Biochemist: The target is Protein Abitram from Panpulmonata, possibly a single domain of it: MIELEVSNTNIQHMDNLQKMRPPSVIDRYFKKRFKTDVQNKTGEDQLILTHSNRVCVVCIADSHPLIREGKIATKVSFEDKGWNRLDNKFSGKSKRGAQWLDSQAPLCQVTCSDGSLYTLVCCIKGQLIEVNERLLQKPHLITEKPCGEGYLGVLLPGLKWYEREMQKLKSEEEYQSILESRENNLT

The starting minibinder is: MSINEEKEVKVKLIIEENGEKKEIEVEGKLKVKKEEDEEKVLVKLVIEYKGKEYKFYEIIEKSALKSGEIKLTSVIGGDESVVIERVLVRI

The two are predicted to dock like this:
């Protein structure tokens, strides 16, 4: 048996320090990056979970109006006029048929019970690996479990531009500063 | 295992649920996709446990597919109350 990345030693060490509960999978293997004010709409922020293997998981951020304003998502659509993210297939011959998207490309649209409509974008330039089709039947997950079952999609940035794309995203520390600035201006 | 071929595989999970560590075996669907680095592949695994879907994505060396067993760390989805500590896939 060959282990490719992580041993049980790290998990057992965490158990000893935290008594009863290891950290979540997100805490152990992903780093958080943020894209703020998506589509020039103040506060419409998104979270990108990044992994050392370059896989990126796109979510909404906790400060997004969908969560912050207590919206009830009633429909999530991965298609609209001019784009369809559900038709993303890989062939065994090449990358042919995969969608390569820029960071501003729409990923999905969320319709809320009060009639609000939000567009969520890819946030990072890359190959679309998948979208979370469970949101078609369970749209509420997008706000109830935004980093878990309610993720939006998975992208894989190209090898040659991965680092440049990471630099365009806000670190967790930079994002915290932005949130604090917004709070000072809202009162 | 061929690129873009989906195969049913046996998966051993070491999990923690309700404070109890468990070793369970489930069936999963494993798919191997091309990666930009020709010496590597993208591996996708999908499993279901107690009605929740867990997805894993890993970029590994092509040679690792011949080892017969791989470990996955990039879990997405599923129930956050189930802490996945180890995932072993038999190929």
């Amino acid at each position: 048996m060959i282990e490719l990345e992580v041993s049980n030693t790290n998990i057992q060490h965490m158990d000893n320090l935290q008594k009863m509960r290891p950290p979540s999978v997100i805490d152990r293997y992903f780093k958080k990056r943020f894209k703020t004010d998506v589509q020039n709409k103040t506060g419409e922020d998104q979270l990108i979970l990044t992994h050392s293997n370059r896989v990126c998981v796109v979510c909404i951020a906790d400060s997004h109006p969908l969560i912050r304003e207590g919206k009830i998502a009633t429909k999530v659509s991965f298609e609209d006029k001019g784009w369809n993210r559900l038709d993303n297939k890989f062939s065994g011959k090449s990358k042919r048929g995969a969608q390569w998207l820029d960071s501003q490309a729409p990923l999905c649209q969320v319709t809320c019970s009060d009639g609000s409509l939000y567009t969520l974008v890819c946030c990072i330039k890359g190959q679309l690996i998948e979208v979370n089709e469970r949101l078609l039947q369970k749209p509420h997950l997008i706000t109830e479990k935004p980093c878990g079952e309610g993720y939006l999609g998975v992208l894989l940035p190209g090898l040659k531009w991965y680092e440049r794309e990471m630099q365009k995203l806000k670190s967790e520390e930079e994002y915290q500063s932005i949130l604090e600035s917004r709070e000072n201006n809202l009162t | 295992m061929s690129i873009n071929e989906e195969k049913e595989v046996k998966v051993k999970l070491i999990i923690e649920e309700n404070g109890e560590k468990k070793e369970i075996e489930v069936e999963g669907k494993l798919k191997v996709k091309k990666e930009e680095d020709e010496e590597k592949v993208l591996v996708k695994l999908v499993i279901e446990y107690k009605g929740k879907e867990y997805k894993f994505y890993e970029i590994i060396e092509k040679s690792a597919l011949k080892s017969g067993e791989i470990k996955l760390t990039s879990v997405i989805g599923g129930d956050e109350s189930v802490v996945i500590e180890r995932v072993l896939v038999r190929i």

Structural biologist: All the structures and outcomes here are computed, and none has been checked by experiment.

Biochemist: What does E36N+S74Y+R86L do to the binder? I'll write it E36->N + S74->Y + R86->L.

Structural biologist: Binder E36 hydrogen-bonds to the target's L159 backbone, loop residue S74 rests against target F30 and H51, and R86 has no steady partner. The mutant scores below the starting design. N36 only grazes target W100, Y74 meets target H51 and N53, and the binder shifts, perhaps because tyrosine needs too much room.

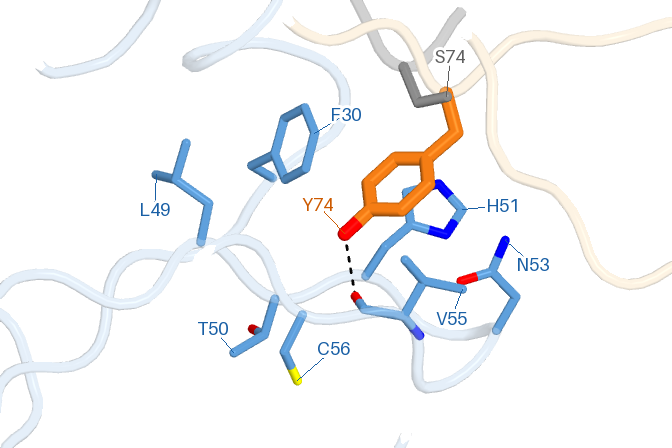
S74->Y near target F30, H51 and N53, with the old side chain gray, the new one orange and target residues blue. These views use one predicted model apiece and draw its polar contacts as dashes; the text goes by what most predictions agree on, which may be fewer bonds.

Biochemist: And Y57->L + E69->M + I76->K?

Structural biologist: On strand 4, Y57 contacts target V55, I129, E130 and V154 and hydrogen-bonds to E130 and, through its backbone, N53. Loop residue I76 touches target V57 and Y151; E69 has no lasting contact. This scores far below the start, with no reliable placement predicted. Putting lysine's charge against a hydrophobic patch is a plausible cause, though nothing isolates it.

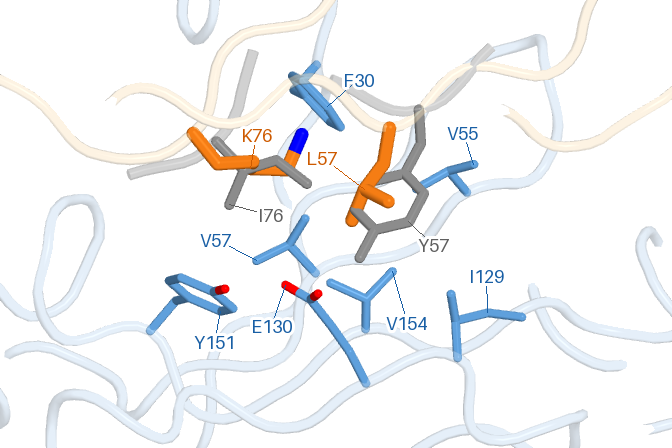
Y57->L and I76->K with target V55, V57, I129, E130, Y151 and V154.

Biochemist: What about E16->Q + K55->R?

Structural biologist: E16 leans on target P22, while K55 makes a salt bridge with target E130 and a hydrogen bond to Y151. The mutant scores level with the start, which remains the working design. Q16 hardly reaches P22, and R55 keeps only the salt bridge, so the weakened contacts seem to matter little.

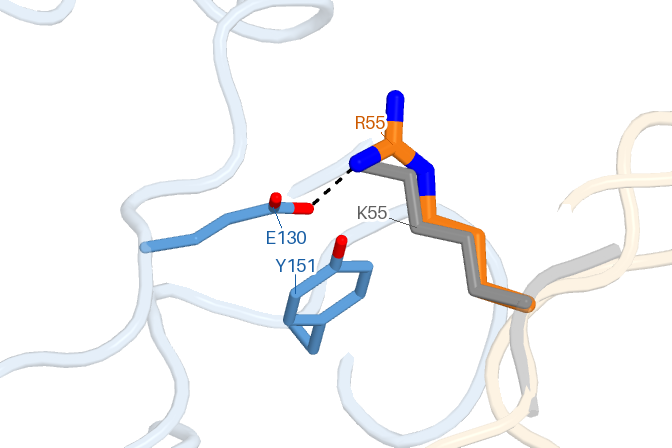
K55->R beside target E130 and Y151.

Biochemist: How does E58->D + V83->I fare?

Structural biologist: E58, on strand 4, only brushes target H51 and N53, and V83, on strand 5, brushes target P23. The pair scores above the start and becomes the working design. The shorter D58 hydrogen-bonds to N53, and the larger I83 reaches target S24; either closer fit could be responsible. Binder strand 2 also trades partners, letting go of target F90, R54 and L159 and engaging E130 and Q127.

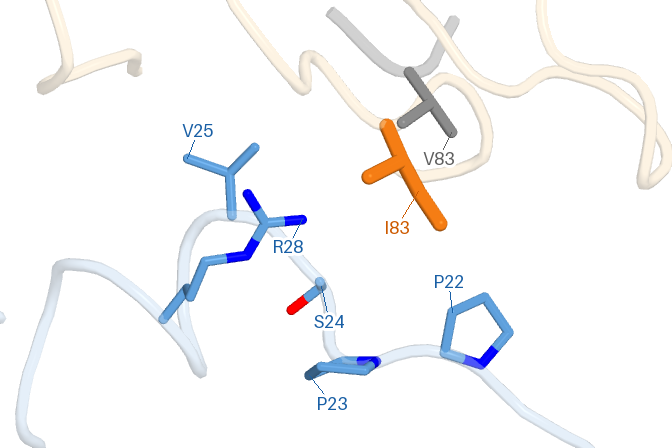
V83->I by target P23, S24, V25 and R28.

Biochemist: What happens with K44->R + E80->K?

Structural biologist: K44, on strand 3, pairs with target E130, and loop residue E80 skims target C147 and G148. It scores about even with the working design, which stays. Arginine preserves the salt bridge, and K80 is probably too loosely engaged for the charge reversal to register.

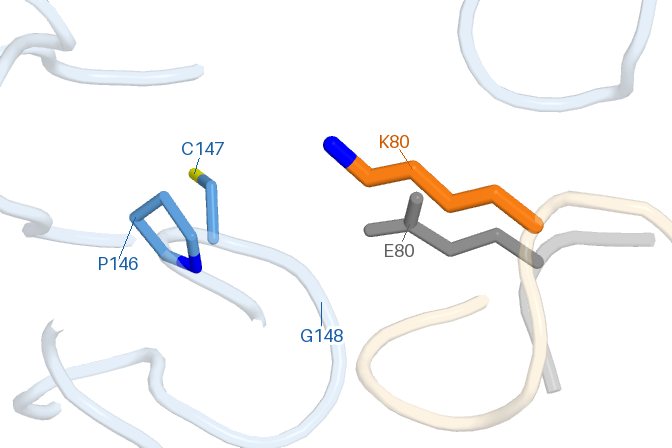
E80->K near target P146, C147 and G148.

Biochemist: And E35->W + S74->F?

Structural biologist: E35, on strand 2, grazes target G92 and K93; S74 sits against target F30 and H51. The result is far below the working design. W35 finds target L156 and F74 adds V55 and V57, but the binder moves, and its K33 and K34 lose target E130 and Q127. Both aromatics tried at 74 accompany a shift, suggesting limited space there.

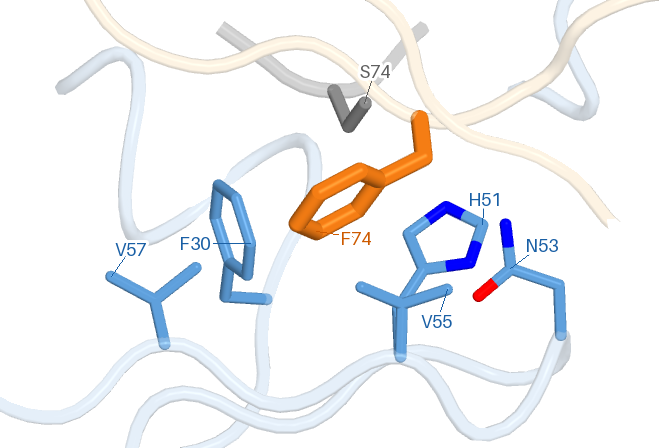
S74->F among target F30, H51, V55 and V57.

Biochemist: What comes of K33->L + V75->Q?

Structural biologist: K33, on strand 2, forms a salt bridge with target E130, and loop residue V75 touches target V25. This mutant scores above the working design and replaces it. L33 settles against target F90, a natural hydrophobic match, and Q75 still touches V25. Binder E16 gains a salt bridge to target R28, and binder E80 a backbone hydrogen bond with V25. The substitutions' shares can't be separated.

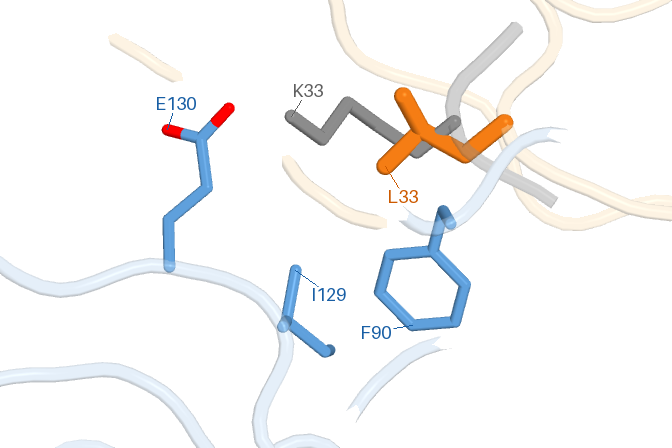
K33->L with target F90, I129 and E130.

Biochemist: What about N4->S + Y57->F?

Structural biologist: Loop residue N4 scarcely meets target S91. Y57 covers target V55, I129, E130 and V154, hydrogen-bonding to E130 and N53. It scores on a par with the working design, so neither is kept. S4 bonds to the target's G92 backbone, and F57 retains everything but the E130 hydrogen bond, so the hydroxyl looks dispensable.

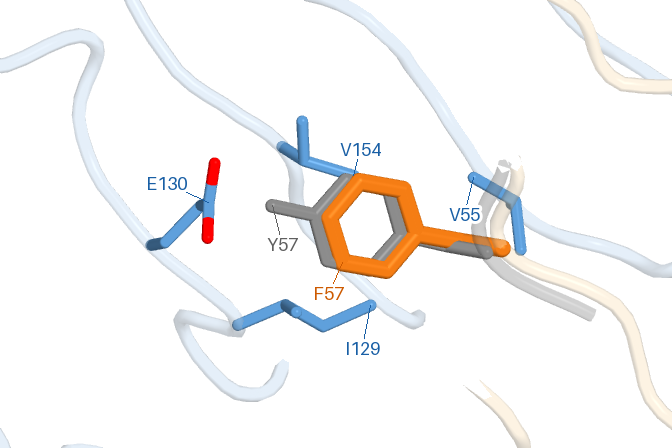
Y57->F against target V55, I129, E130 and V154.

Biochemist: And V43->I + Y57->L + V89->I?

Structural biologist: Neither valine has a steady target contact, and Y57 sits as just described. The mutant scores above the working design, and all three substitutions carry forward. L57 gives up target V55 and the E130 hydrogen bond but keeps the rest, while binder I3 gains target G92. The isoleucines stay off the interface and might help the binder's own packing; the contacts don't clearly explain the gain. Leucine evidently can fit here, which points to I76->K or E69->M in the earlier mutant containing it.

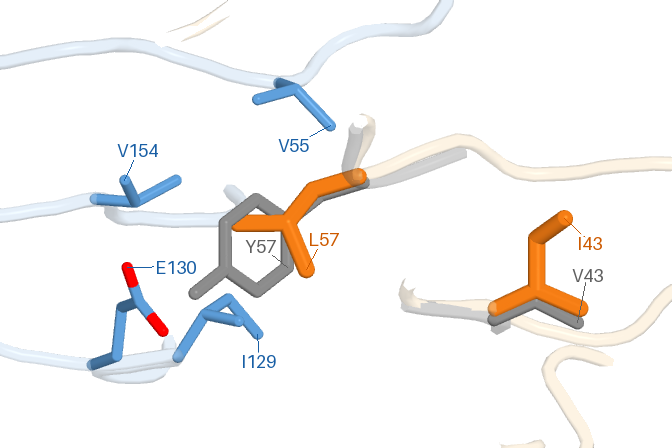
Y57->L and V43->I, with target V55, I129, E130 and V154.

Biochemist: How about L33->V + I76->M + I83->Y?

Structural biologist: L33 touches target F90, I76 touches target V57 and Y151, and I83 lies along target S24, V25 and R28. Together the substitutions score far below the working design. V33 keeps F90, M76 trades Y151 for V154, and Y83 adds a hydrogen bond to the target's P23 backbone. However, binder E80 loses S24 and V25, possibly crowded out by the tyrosine.

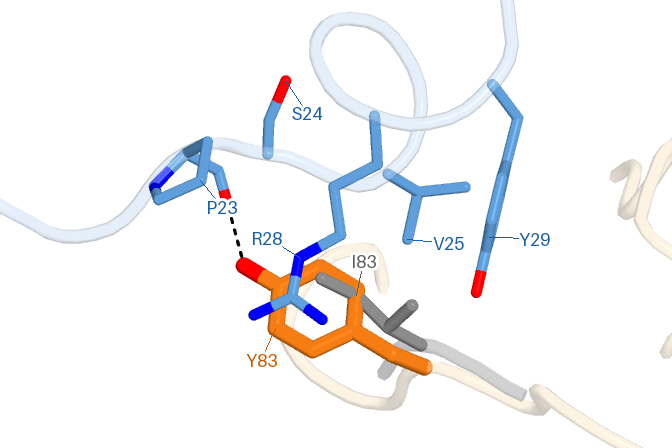
I83->Y alongside target P23, S24, V25 and R28.

Biochemist: What does D58->N + Q75->V give?

Structural biologist: D58 hydrogen-bonds to target N53, and Q75 rests on target V25. This one falls far below the working design. N58 hardly touches N53, V75 moves to target Y29, and the binder shifts, breaking its E16 salt bridge to target R28. Aspartate may be the better hydrogen-bond acceptor, although the valine could share the blame.

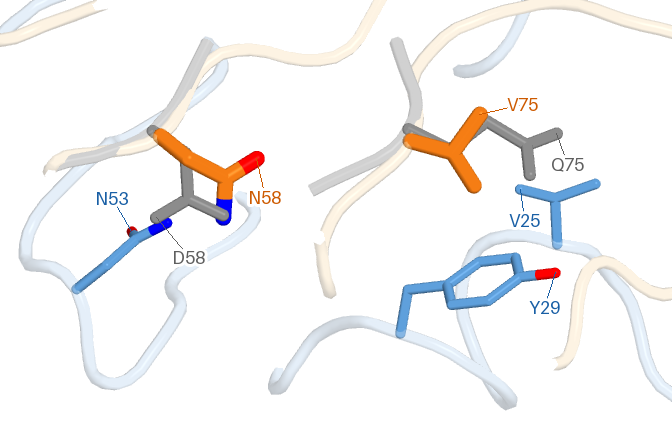
Q75->V and D58->N with target V25, Y29 and N53.

Biochemist: And Q75->P + I89->E?

Structural biologist: Q75 contacts target V25, whereas I89, on strand 5, has no steady partner. The mutant scores below the working design. P75 keeps V25 and E89 stays off the target, but binder T73 loses its hydrogen bond to target H51. Proline may constrain that loop, or glutamate may unsettle the fold.

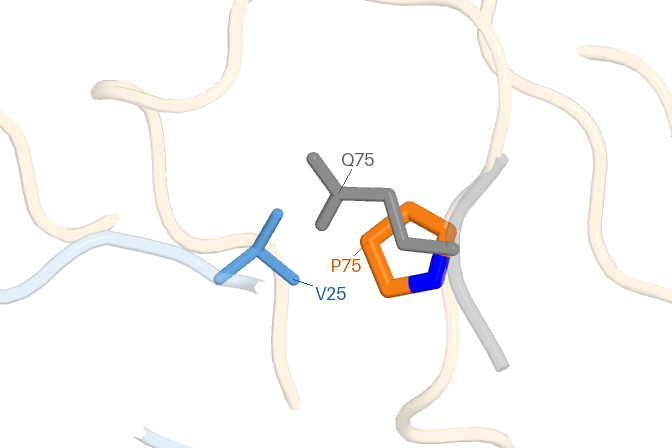
Q75->P next to target V25.

Biochemist: What about L57->M + Q75->L + I83->Y?

Structural biologist: L57 touches target I129, E130 and V154, with a backbone hydrogen bond to N53. Q75 meets target V25, and I83 meets S24, V25 and R28. The combination scores below the working design. L75 retains V25, but M57 loses the N53 bond, Y83 only skims the surface, and binder K52 parts from target E149. The bulkier residues may seat the binder less snugly.

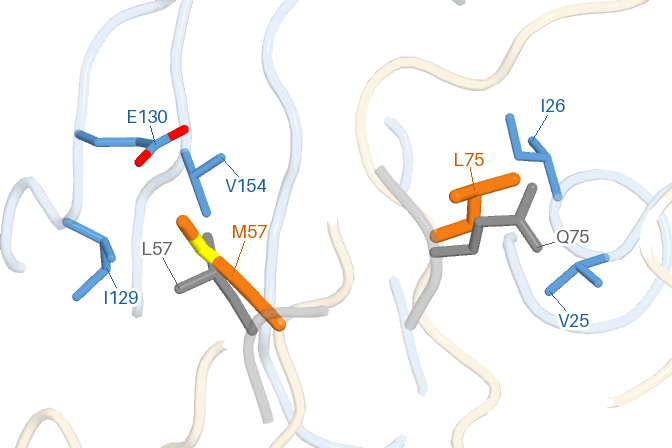
L57->M and Q75->L with target V25, I129, E130 and V154.

Biochemist: How does D58->L + E85->D do?

Structural biologist: D58 bonds to target N53, and E85, on strand 5, forms a salt bridge with target R28. It lands far below the working design. Leucine's side chain cannot hydrogen-bond and barely reaches N53. The shorter D85 bonds to target Y29 instead of R28. Both polar losses probably contribute.

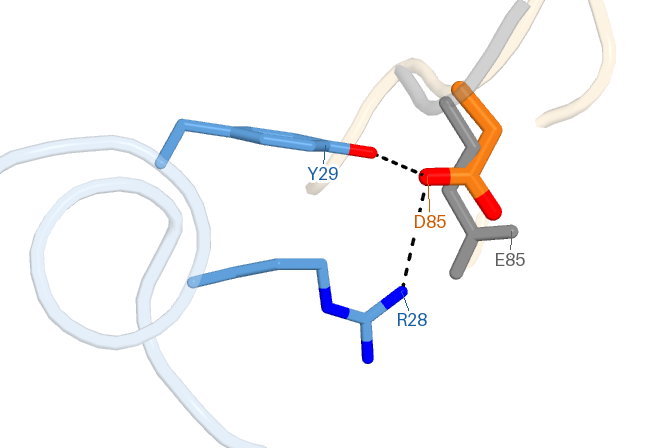
E85->D near target R28 and Y29.

Biochemist: And L42->F + K55->S?

Structural biologist: L42, on strand 3, touches target I129, and K55 engages target E130 and Y151. The mutant scores about the same as the working design, which is retained. F42 spreads across target F90, I129 and L156, while S55 has no lasting contact. Extra hydrophobic contact may offset the lost salt bridge.

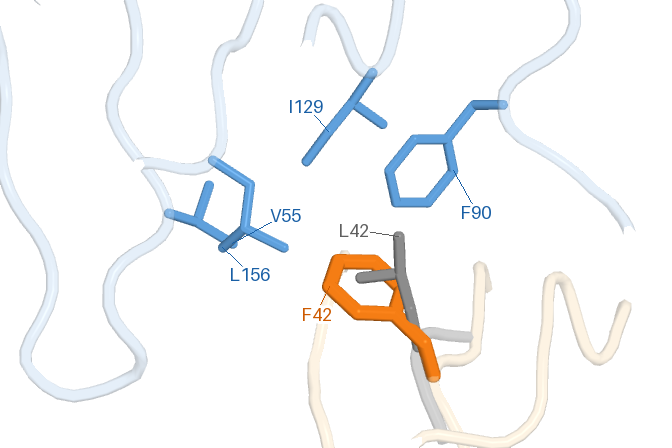
L42->F among target V55, F90, I129 and L156.

Biochemist: Which design is best overall?

Structural biologist: The one carrying K33->L + V43->I + Y57->L + E58->D + V75->Q + V83->I + V89->I. It scores far above the start, with a confidently predicted interface: MSINEEKEVKVKLIIEENGEKKEIEVEGKLKVLKEEDEEKVLIKLVIEYKGKEYKFLDIIEKSALKSGEIKLTSQIGGDESVIIERVLIRI

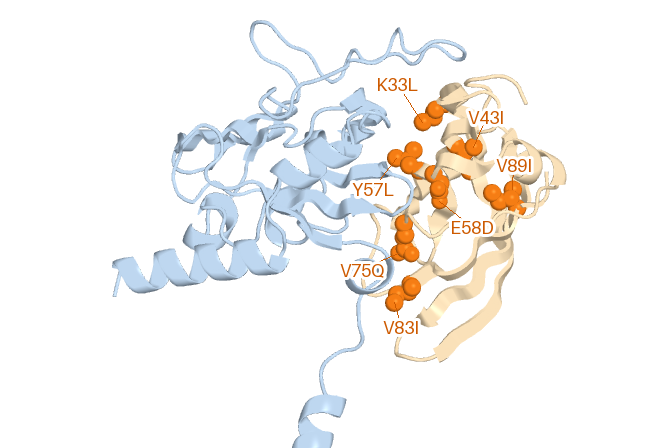
The final complex, target pale blue and binder pale orange, with side chains that differ from the start as orange spheres.

Biochemist: So what does this target want from a binder?

Structural biologist: The predictions favor moderately sized hydrophobic residues: binder L33 against target F90, L57 against I129 and V154, I76 against V57 and Y151, and I83 along S24, V25 and R28. Around them, they favor binder D58 bonding to target N53, Q75 beside V25, glutamates at 16 and 85 facing R28, and a positive charge at 44 facing E130. Binder positions 42 and 55 appear more forgiving.

They disfavor aromatics at binder 74 and 83, lysine or methionine at 76, shortening E85, and replacing D58 or Q75. Since substitutions always came in groups, each preference is an inference, and extra contacts offer little predicted benefit when they displace existing ones.